Designing a minibinder against bacterial inorganic pyrophosphatase

The starting design is a 72-residue minibinder that meets its target, a bacterial inorganic pyrophosphatase, with two helices and the loop between them. Nothing here has been measured: every structure and outcome is a computed prediction.

Target: MPDQTVTAGKDAPEVVNVIIEIQKGGGRNKYETDKTTGLRILDRVNATTLGYPTDYGYVPQTLCEDGDPLDALLVIDEPIAHGTLVPARPIGVLYMIDDGEGDEKLICVPKDDISKDHIKTVDDLEPHFKKKVEYFYAHVKDWKNNWQGVKVEFKGWGGPDEAKKIIQESIKRVGE

Starting design: SDEDEREIAEMERLLAGMEARLAEAEAFMAEMGIDEDDPIGGNRKFLVEQIAILRERLARKREEYRRKLAAQ

Structure prediction before any mutation:
Amino acid sequence: MPDQTVTAGKDAPEVVNVIIEIQKGGGRNKYETDKTTGLRILDRVNATTLGYPTDYGYVPQTLCEDGDPLDALLVIDEPIAHGTLVPARPIGVLYMIDDGEGDEKLICVPKDDISKDHIKTVDDLEPHFKKKVEYFYAHVKDWKNNWQGVKVEFKGWGGPDEAKKIIQESIKRVGE
Amino acid sequence: SDEDEREIAEMERLLAGMEARLAEAEAFMAEMGIDEDDPIGGNRKFLVEQIAILRERLARKREEYRRKLAAQ
Repeated sequence: MPDQTVTAGKDAPEVVNVIIEIQKGGGRNKYETDKTTGLRILDRVNATTLGYPTDYGYVPQTLCEDGDPLDALLVIDEPIAHGTLVPARPIGVLYMIDDGEGDEKLICVPKDDISKDHIKTVDDLEPHFKKKVEYFYAHVKDWKNNWQGVKVEFKGWGGPDEAKKIIQESIKRVGE
Repeated sequence: SDEDEREIAEMERLLAGMEARLAEAEAFMAEMGIDEDDPIGGNRKFLVEQIAILRERLARKREEYRRKLAAQ
């Protein structure tokens, strides 16, 4: 059985643990980790073949206002196996409203990937990174509403300091 | 009948939605210089296939309805 004591990380918010749920290029099957059992659960099968632009996961022992753990996009060169704990350094956060509800996505790089030590903010990533992420979230639900999609509004990108504030708030919410 | 007309209109609306999504995908892929090997270019092939299927179904439904009207 998975260890229920896995935390957001001893050095949070500077370094957070990200548990990988979806590998870069995946996304038709959306997996989540059951907080009680630790088992991988198939949350849904999307009617899209649009693939995630990064690995995707969550920070354990965090809560957002919607009752789910804080989500993270982990920028990597090779997809990391599902269920892997990756110590990660936040470099930014995306704010959006997804079908009427506020949503924040952390952007992180692996702490121990030396090839990414020069990346401090999202603006240090490849030139089209932000546009690709925004396109992904704008269109991953296109199949809904008779292929009319859903409304996604992008509210902006925050830097590492804003990302760390979001992490701290989400850790605090667990204890409330 | 009114039911047939509503079904055809619904299929036309669905087709229009898929066509709009395909046009958006193709425009974005051209702007980014990417193809379907990039994860975020992956919907294009799916949409092309689904649009073709729906167009064929709609053509059959329209012909069936036209035949019903001619038999009245």

The binder's first helix follows a target helix, with F28 against target K131, K132 and Y135, and E31 forming a salt bridge with K131. In the binder's loop, D38 pairs with target K132, I40 touches K132 and F136, and P39 hydrogen-bonds to target G51, backbone to backbone. On the second helix, G42 and N43 hydrogen-bond to the target loop spanning T48 to L50. Binder L14, M18, F46 and L47 gather around target W147.

The first trial, F28->D, ranks far lower than the start. The phenylalanine lies against target Y135 and the lysines K131 and K132, whereas the aspartate variant cannot be placed reliably on the target. Although an acid might seem to suit lysines, their long hydrocarbon stems probably favor a nonpolar partner here.

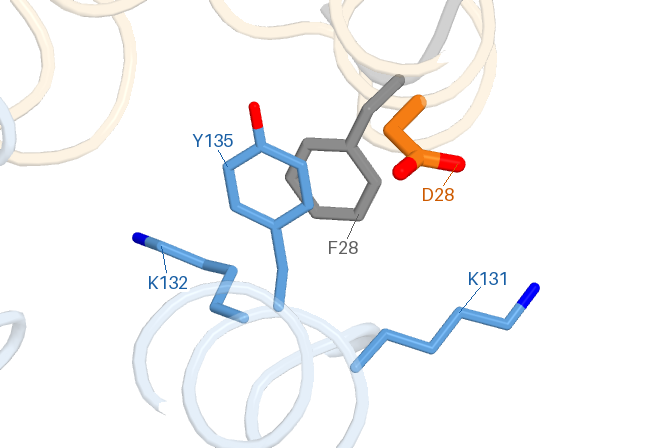
F28->D with target K131, K132 and Y135; in the close-ups the old side chain is gray, the new one orange and target residues blue. The close-ups each come from a single predicted structure, whose polar contacts are dashed; only those that persist from model to model count as bonds in the text.

With I34->E, the ranking is essentially unchanged. This loop isoleucine only grazes target K132, and the glutamate finds no lasting partner, so little seems to be traded. The start remains the best design so far.

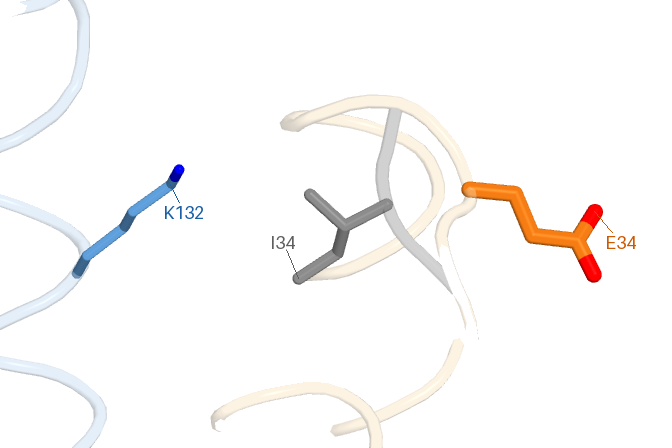
I34->E with target K132.

R21->Q also leaves the ranking about level and is not kept. On the first helix, the arginine touches target D142 and hydrogen-bonds to the backbone of W147. Glutamine bonds to target H139 instead and rests against D142 and W147, apparently an even exchange.

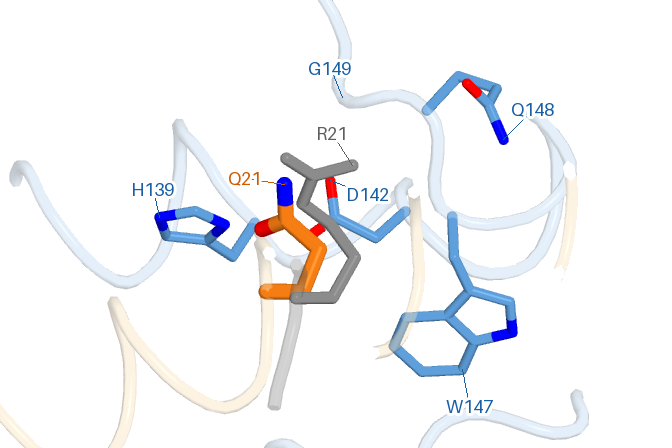
R21->Q with target H139, D142 and W147.

The modelled interface improves with N43->E, which is carried forward. Glutamate keeps the hydrogen bond to target T48, gives up those to T49 and L50, and reaches W147. Meanwhile binder R21 gains hydrogen bonds to target Y135 and H139, so the benefit may come from rearrangement nearby.

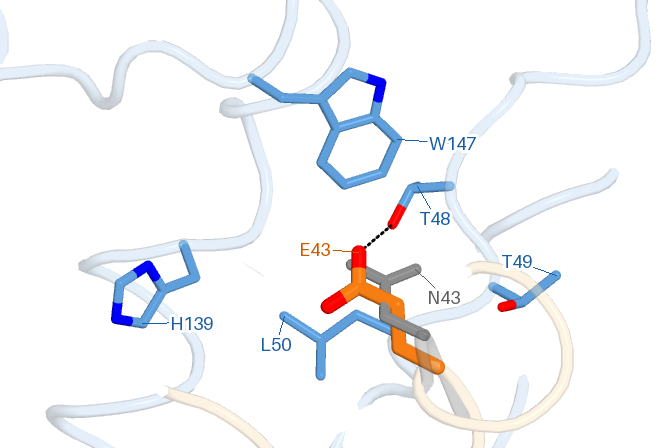
N43->E with target T48, T49, L50 and W147.

F28->R is predicted to bind much worse than the best design so far. The ring's contacts with target K131, K132 and Y135 give way to an uncertain pose. Arginine could repel the lysines, but since aspartate also fares badly, loss of the ring is the simpler explanation.

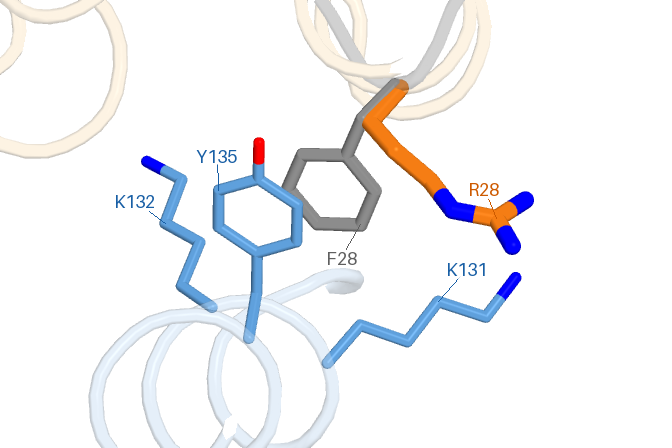
F28->R with target K131, K132 and Y135.

Next, R21->F ranks lower. In this design the arginine hydrogen-bonds to target Y135 and H139 and forms a salt bridge with D142. Phenylalanine touches H139, D142 and W147 but can make none of those bonds, and binder E43 now sits close to the like-charged D142. This patch seems to prefer a polar partner.

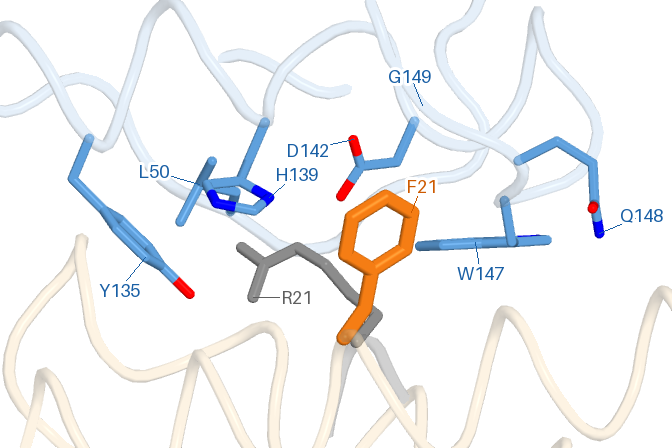
R21->F with target Y135, H139, D142 and W147.

The double edit R21->Q/F28->L ranks far lower. No dependable pose emerges to replace the arginine's polar bonds and the ring's packing. Glutamine was tolerated on the starting design, which casts suspicion on the leucine, but neither edit is isolated in this background.

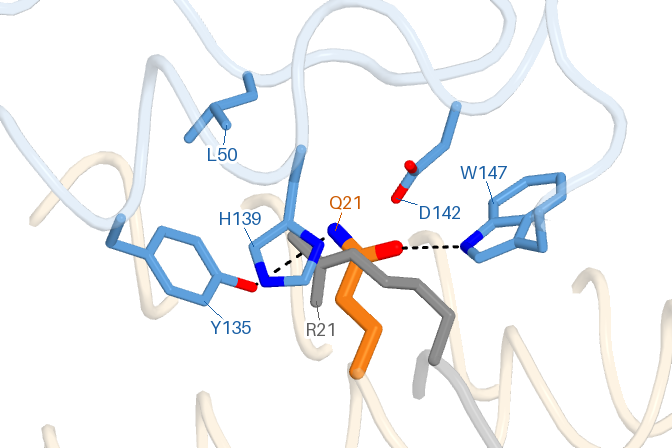
The R21->Q edit with target Y135, H139, D142 and W147.

With P39->L, the modelled interface deteriorates. Leucine still touches target K24 and G25 but loses the proline's contact and backbone hydrogen bond with G51, while binder I40 slips off target P53 and F136. Proline's rigid ring may hold the binder's loop in shape.

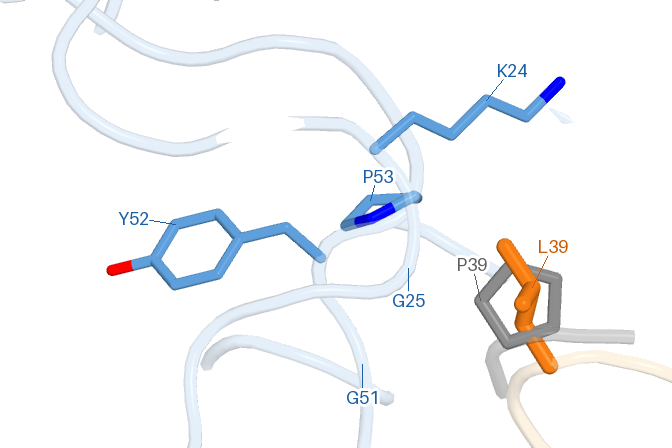
P39->L with target K24, G25 and G51.

I40->V/F46->M is predicted to bind better and becomes the best design so far. In the loop, the smaller valine keeps target K132 and Y135 but lets go of P53 and F136. On the second helix, methionine keeps target T49 and W147 and trades A47 for T48. Less bulk may let the surfaces settle together, although neither edit can be credited alone.

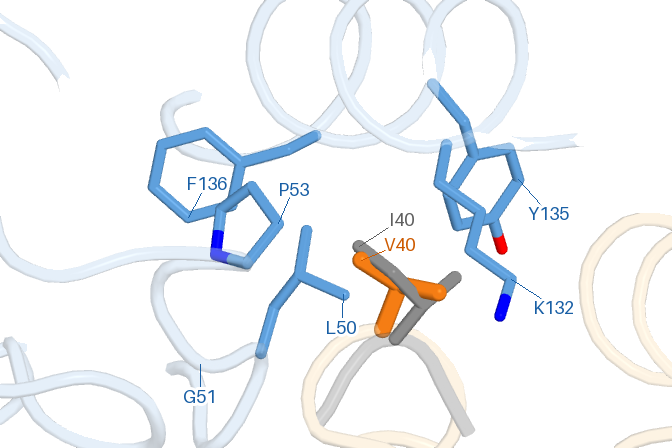
The I40->V edit with target P53, K132, Y135 and F136.

E43->N, a return to the original residue, ranks higher and is kept. The short amide, which both donates and accepts hydrogen bonds, again engages the side chains of target T48 and T49 and the backbone of T49 and L50. Binder R21 shifts to the backbone of target W147 and Q148, and binder R13 also bonds to Q148. Glutamate was preferred before V40 and M46 arrived, so the choice at 43 appears to depend on its neighbors.

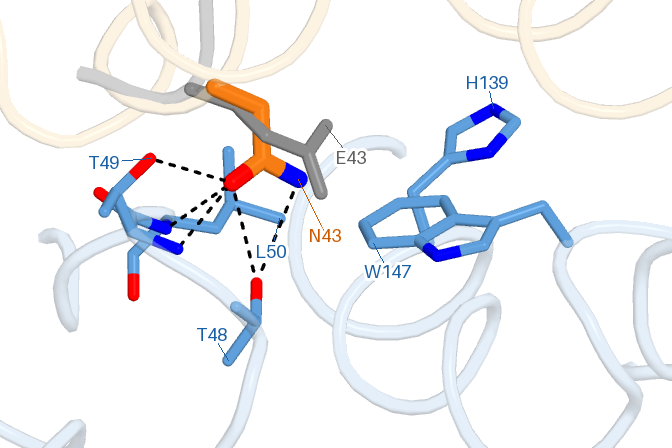
E43->N with target T48, T49, L50 and W147.

The modelled interface deteriorates sharply with I34->L. Leucine presses on target K132, which isoleucine only brushed, and binder N43 loses its packing against target T49. These small changes do not explain so large a drop.

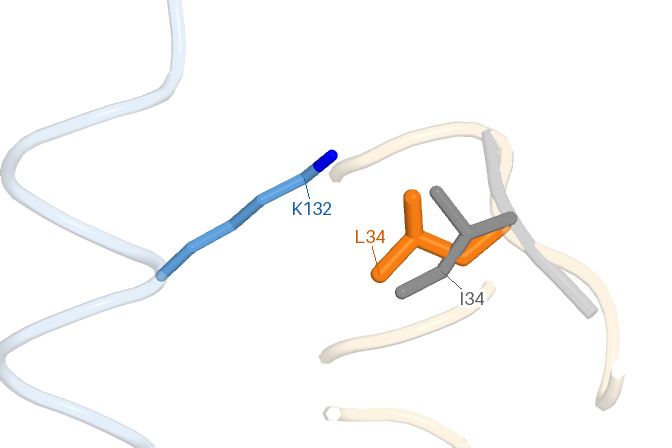
I34->L with target K132.

F28->Y is predicted to bind far worse. Tyrosine keeps target Y135 but loses K131 and K132, and the salt bridge from binder D38 to K132 disappears. The added hydroxyl probably fits poorly, suggesting that an aromatic ring alone is not enough.

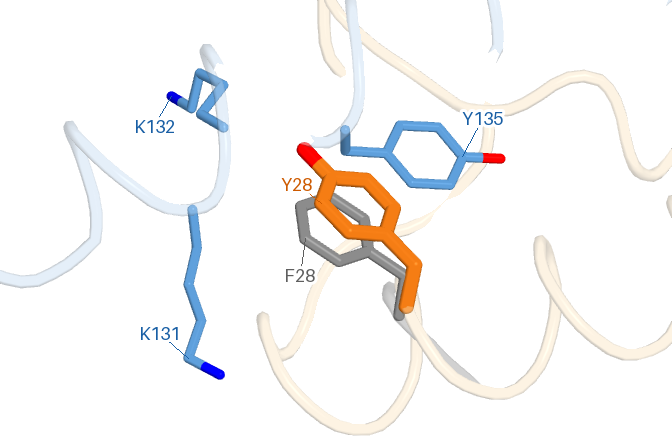
F28->Y with target K131, K132 and Y135.

M18->L/G42->V ranks much lower. Before the edits, methionine rests on target W147 and the glycine backbone bonds to target T49; afterwards the binder has no reliable placement. Valine could crowd that close approach, or leucine could fit W147 poorly, and the trial cannot separate the two.

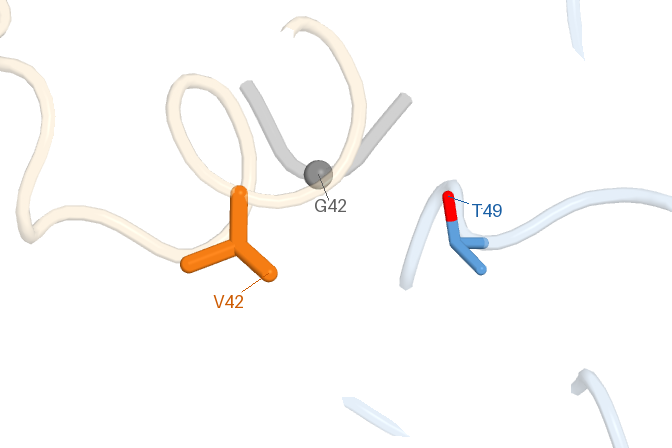
G42->V with target T49, the variant laid onto the earlier design's pose.

For E31->Q/I34->E, the modelled interface deteriorates greatly. Glutamine loses the salt bridge to target K131, while E34 gains one to K132. Binder V40 leaves K132, and G42 loses its bond to target T49. The new charge pair evidently does not compensate, but blame is uncertain: I34->E was neutral earlier, yet position 34 has since proved sensitive.

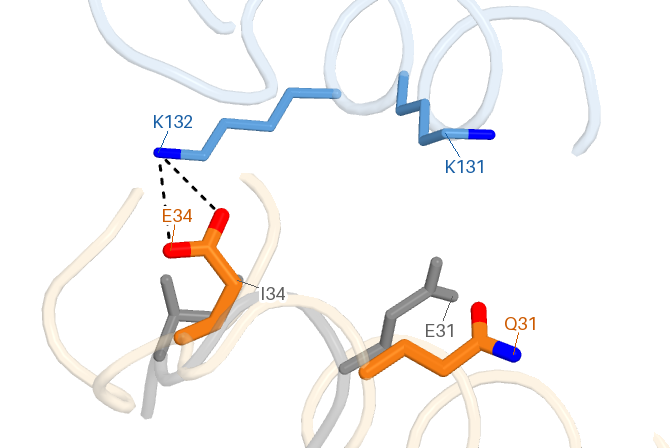
E31->Q/I34->E with target K131 and K132.

P39->E ranks far lower. Glutamate retains contact with target K24 and G25 and even the backbone bond to G51, though it no longer packs against G51, and binder R21 loses its bond to target Q148. The contacts explain little here, but the G51 hydrogen bond alone is apparently insufficient.

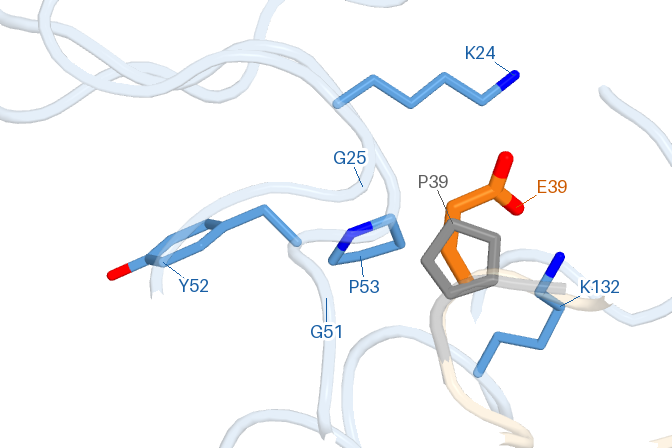
P39->E with target K24, G25 and G51.

Predicted binding is also much worse with P39->M. Methionine moves from target K24 and G25 toward L50 and loses the backbone bond to G51, while binder G42 loses its bond to target T49. All the replacements tried at 39 are consistent with a need for proline's compact, constrained shape.

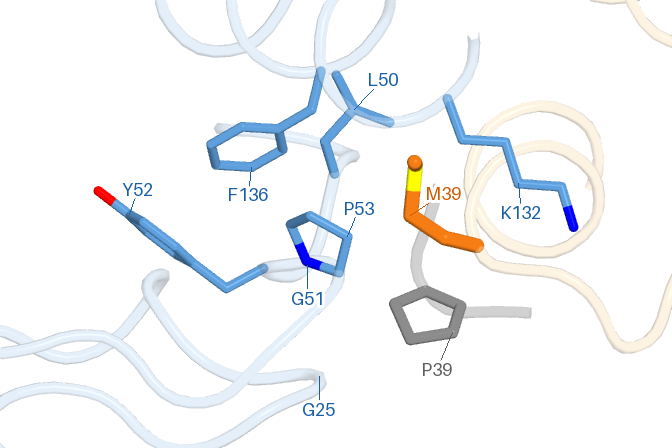
P39->M with target G25, L50 and G51.

N43->Y ranks lower. Tyrosine lies against target L50 and W147 and hydrogen-bonds to D142, but abandons the asparagine's bonds to T48, T49 and L50. The large ring seems a poorer match for that loop's polar groups.

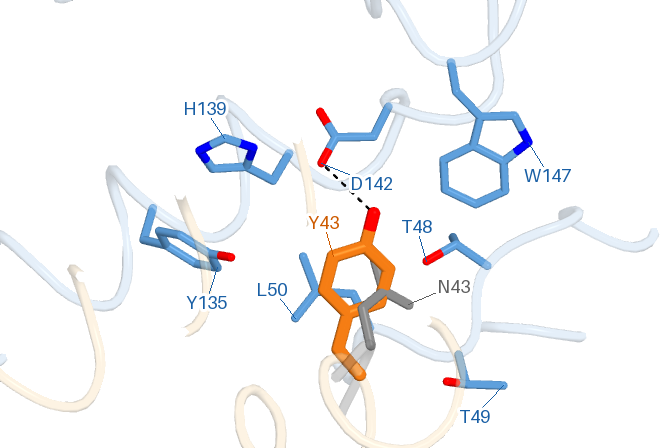
N43->Y with target T48, T49, L50, D142 and W147.

With D38->V, the design is predicted to bind far worse. Valine cannot make the aspartate's salt bridge to target K132, and the pose becomes uncertain. The acid may both anchor the binder's loop and support its turn.

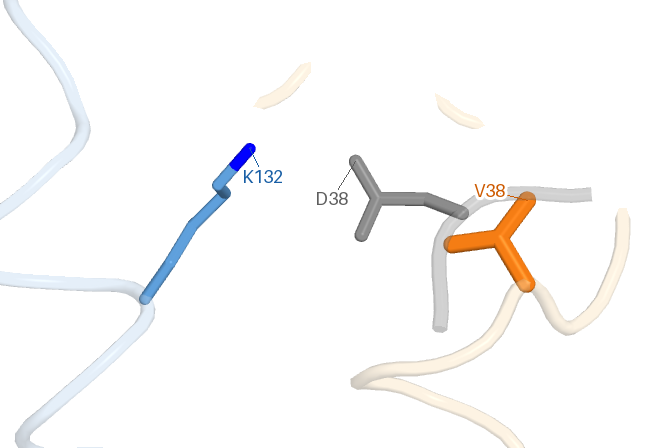
D38->V with target K132.

The best design overall comes from the E43->N trial and differs from the start only by I40->V/F46->M. It ranks far higher than the start, and its interface is predicted with confidence.

Final design: SDEDEREIAEMERLLAGMEARLAEAEAFMAEMGIDEDDPVGGNRKMLVEQIAILRERLARKREEYRRKLAAQ

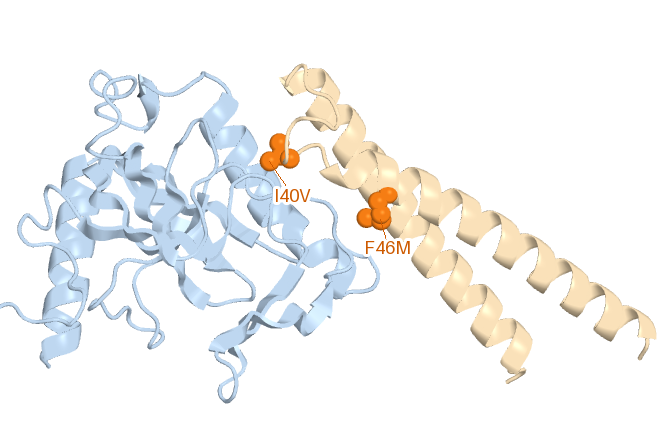
The final complex, with the target pale blue, the binder pale orange and the side chains that differ from the start as orange spheres.

Against target K131, K132 and Y135, the predictions favor phenylalanine at binder position 28, with acids at 31 and 38 to meet the lysines' charged tips. The evidence for D38 is direct, while E31 was changed only in a pair. Along the target loop from T48 to G51, they favor proline at 39 and, once V40 and M46 are in place, asparagine at 43. Around target D142 and W147, they favor a hydrogen-bonding side chain at 21, such as arginine, alongside nonpolar M18, M46 and L47. The contributions of M18 and G42 were never separated, and L47 was not varied.

The predictions argue against charge or a hydroxyl at 28, longer flexible side chains at 39, and aromatic rings at 21 or 43. They also favor leaving I34 in place, even though it makes little contact with the target.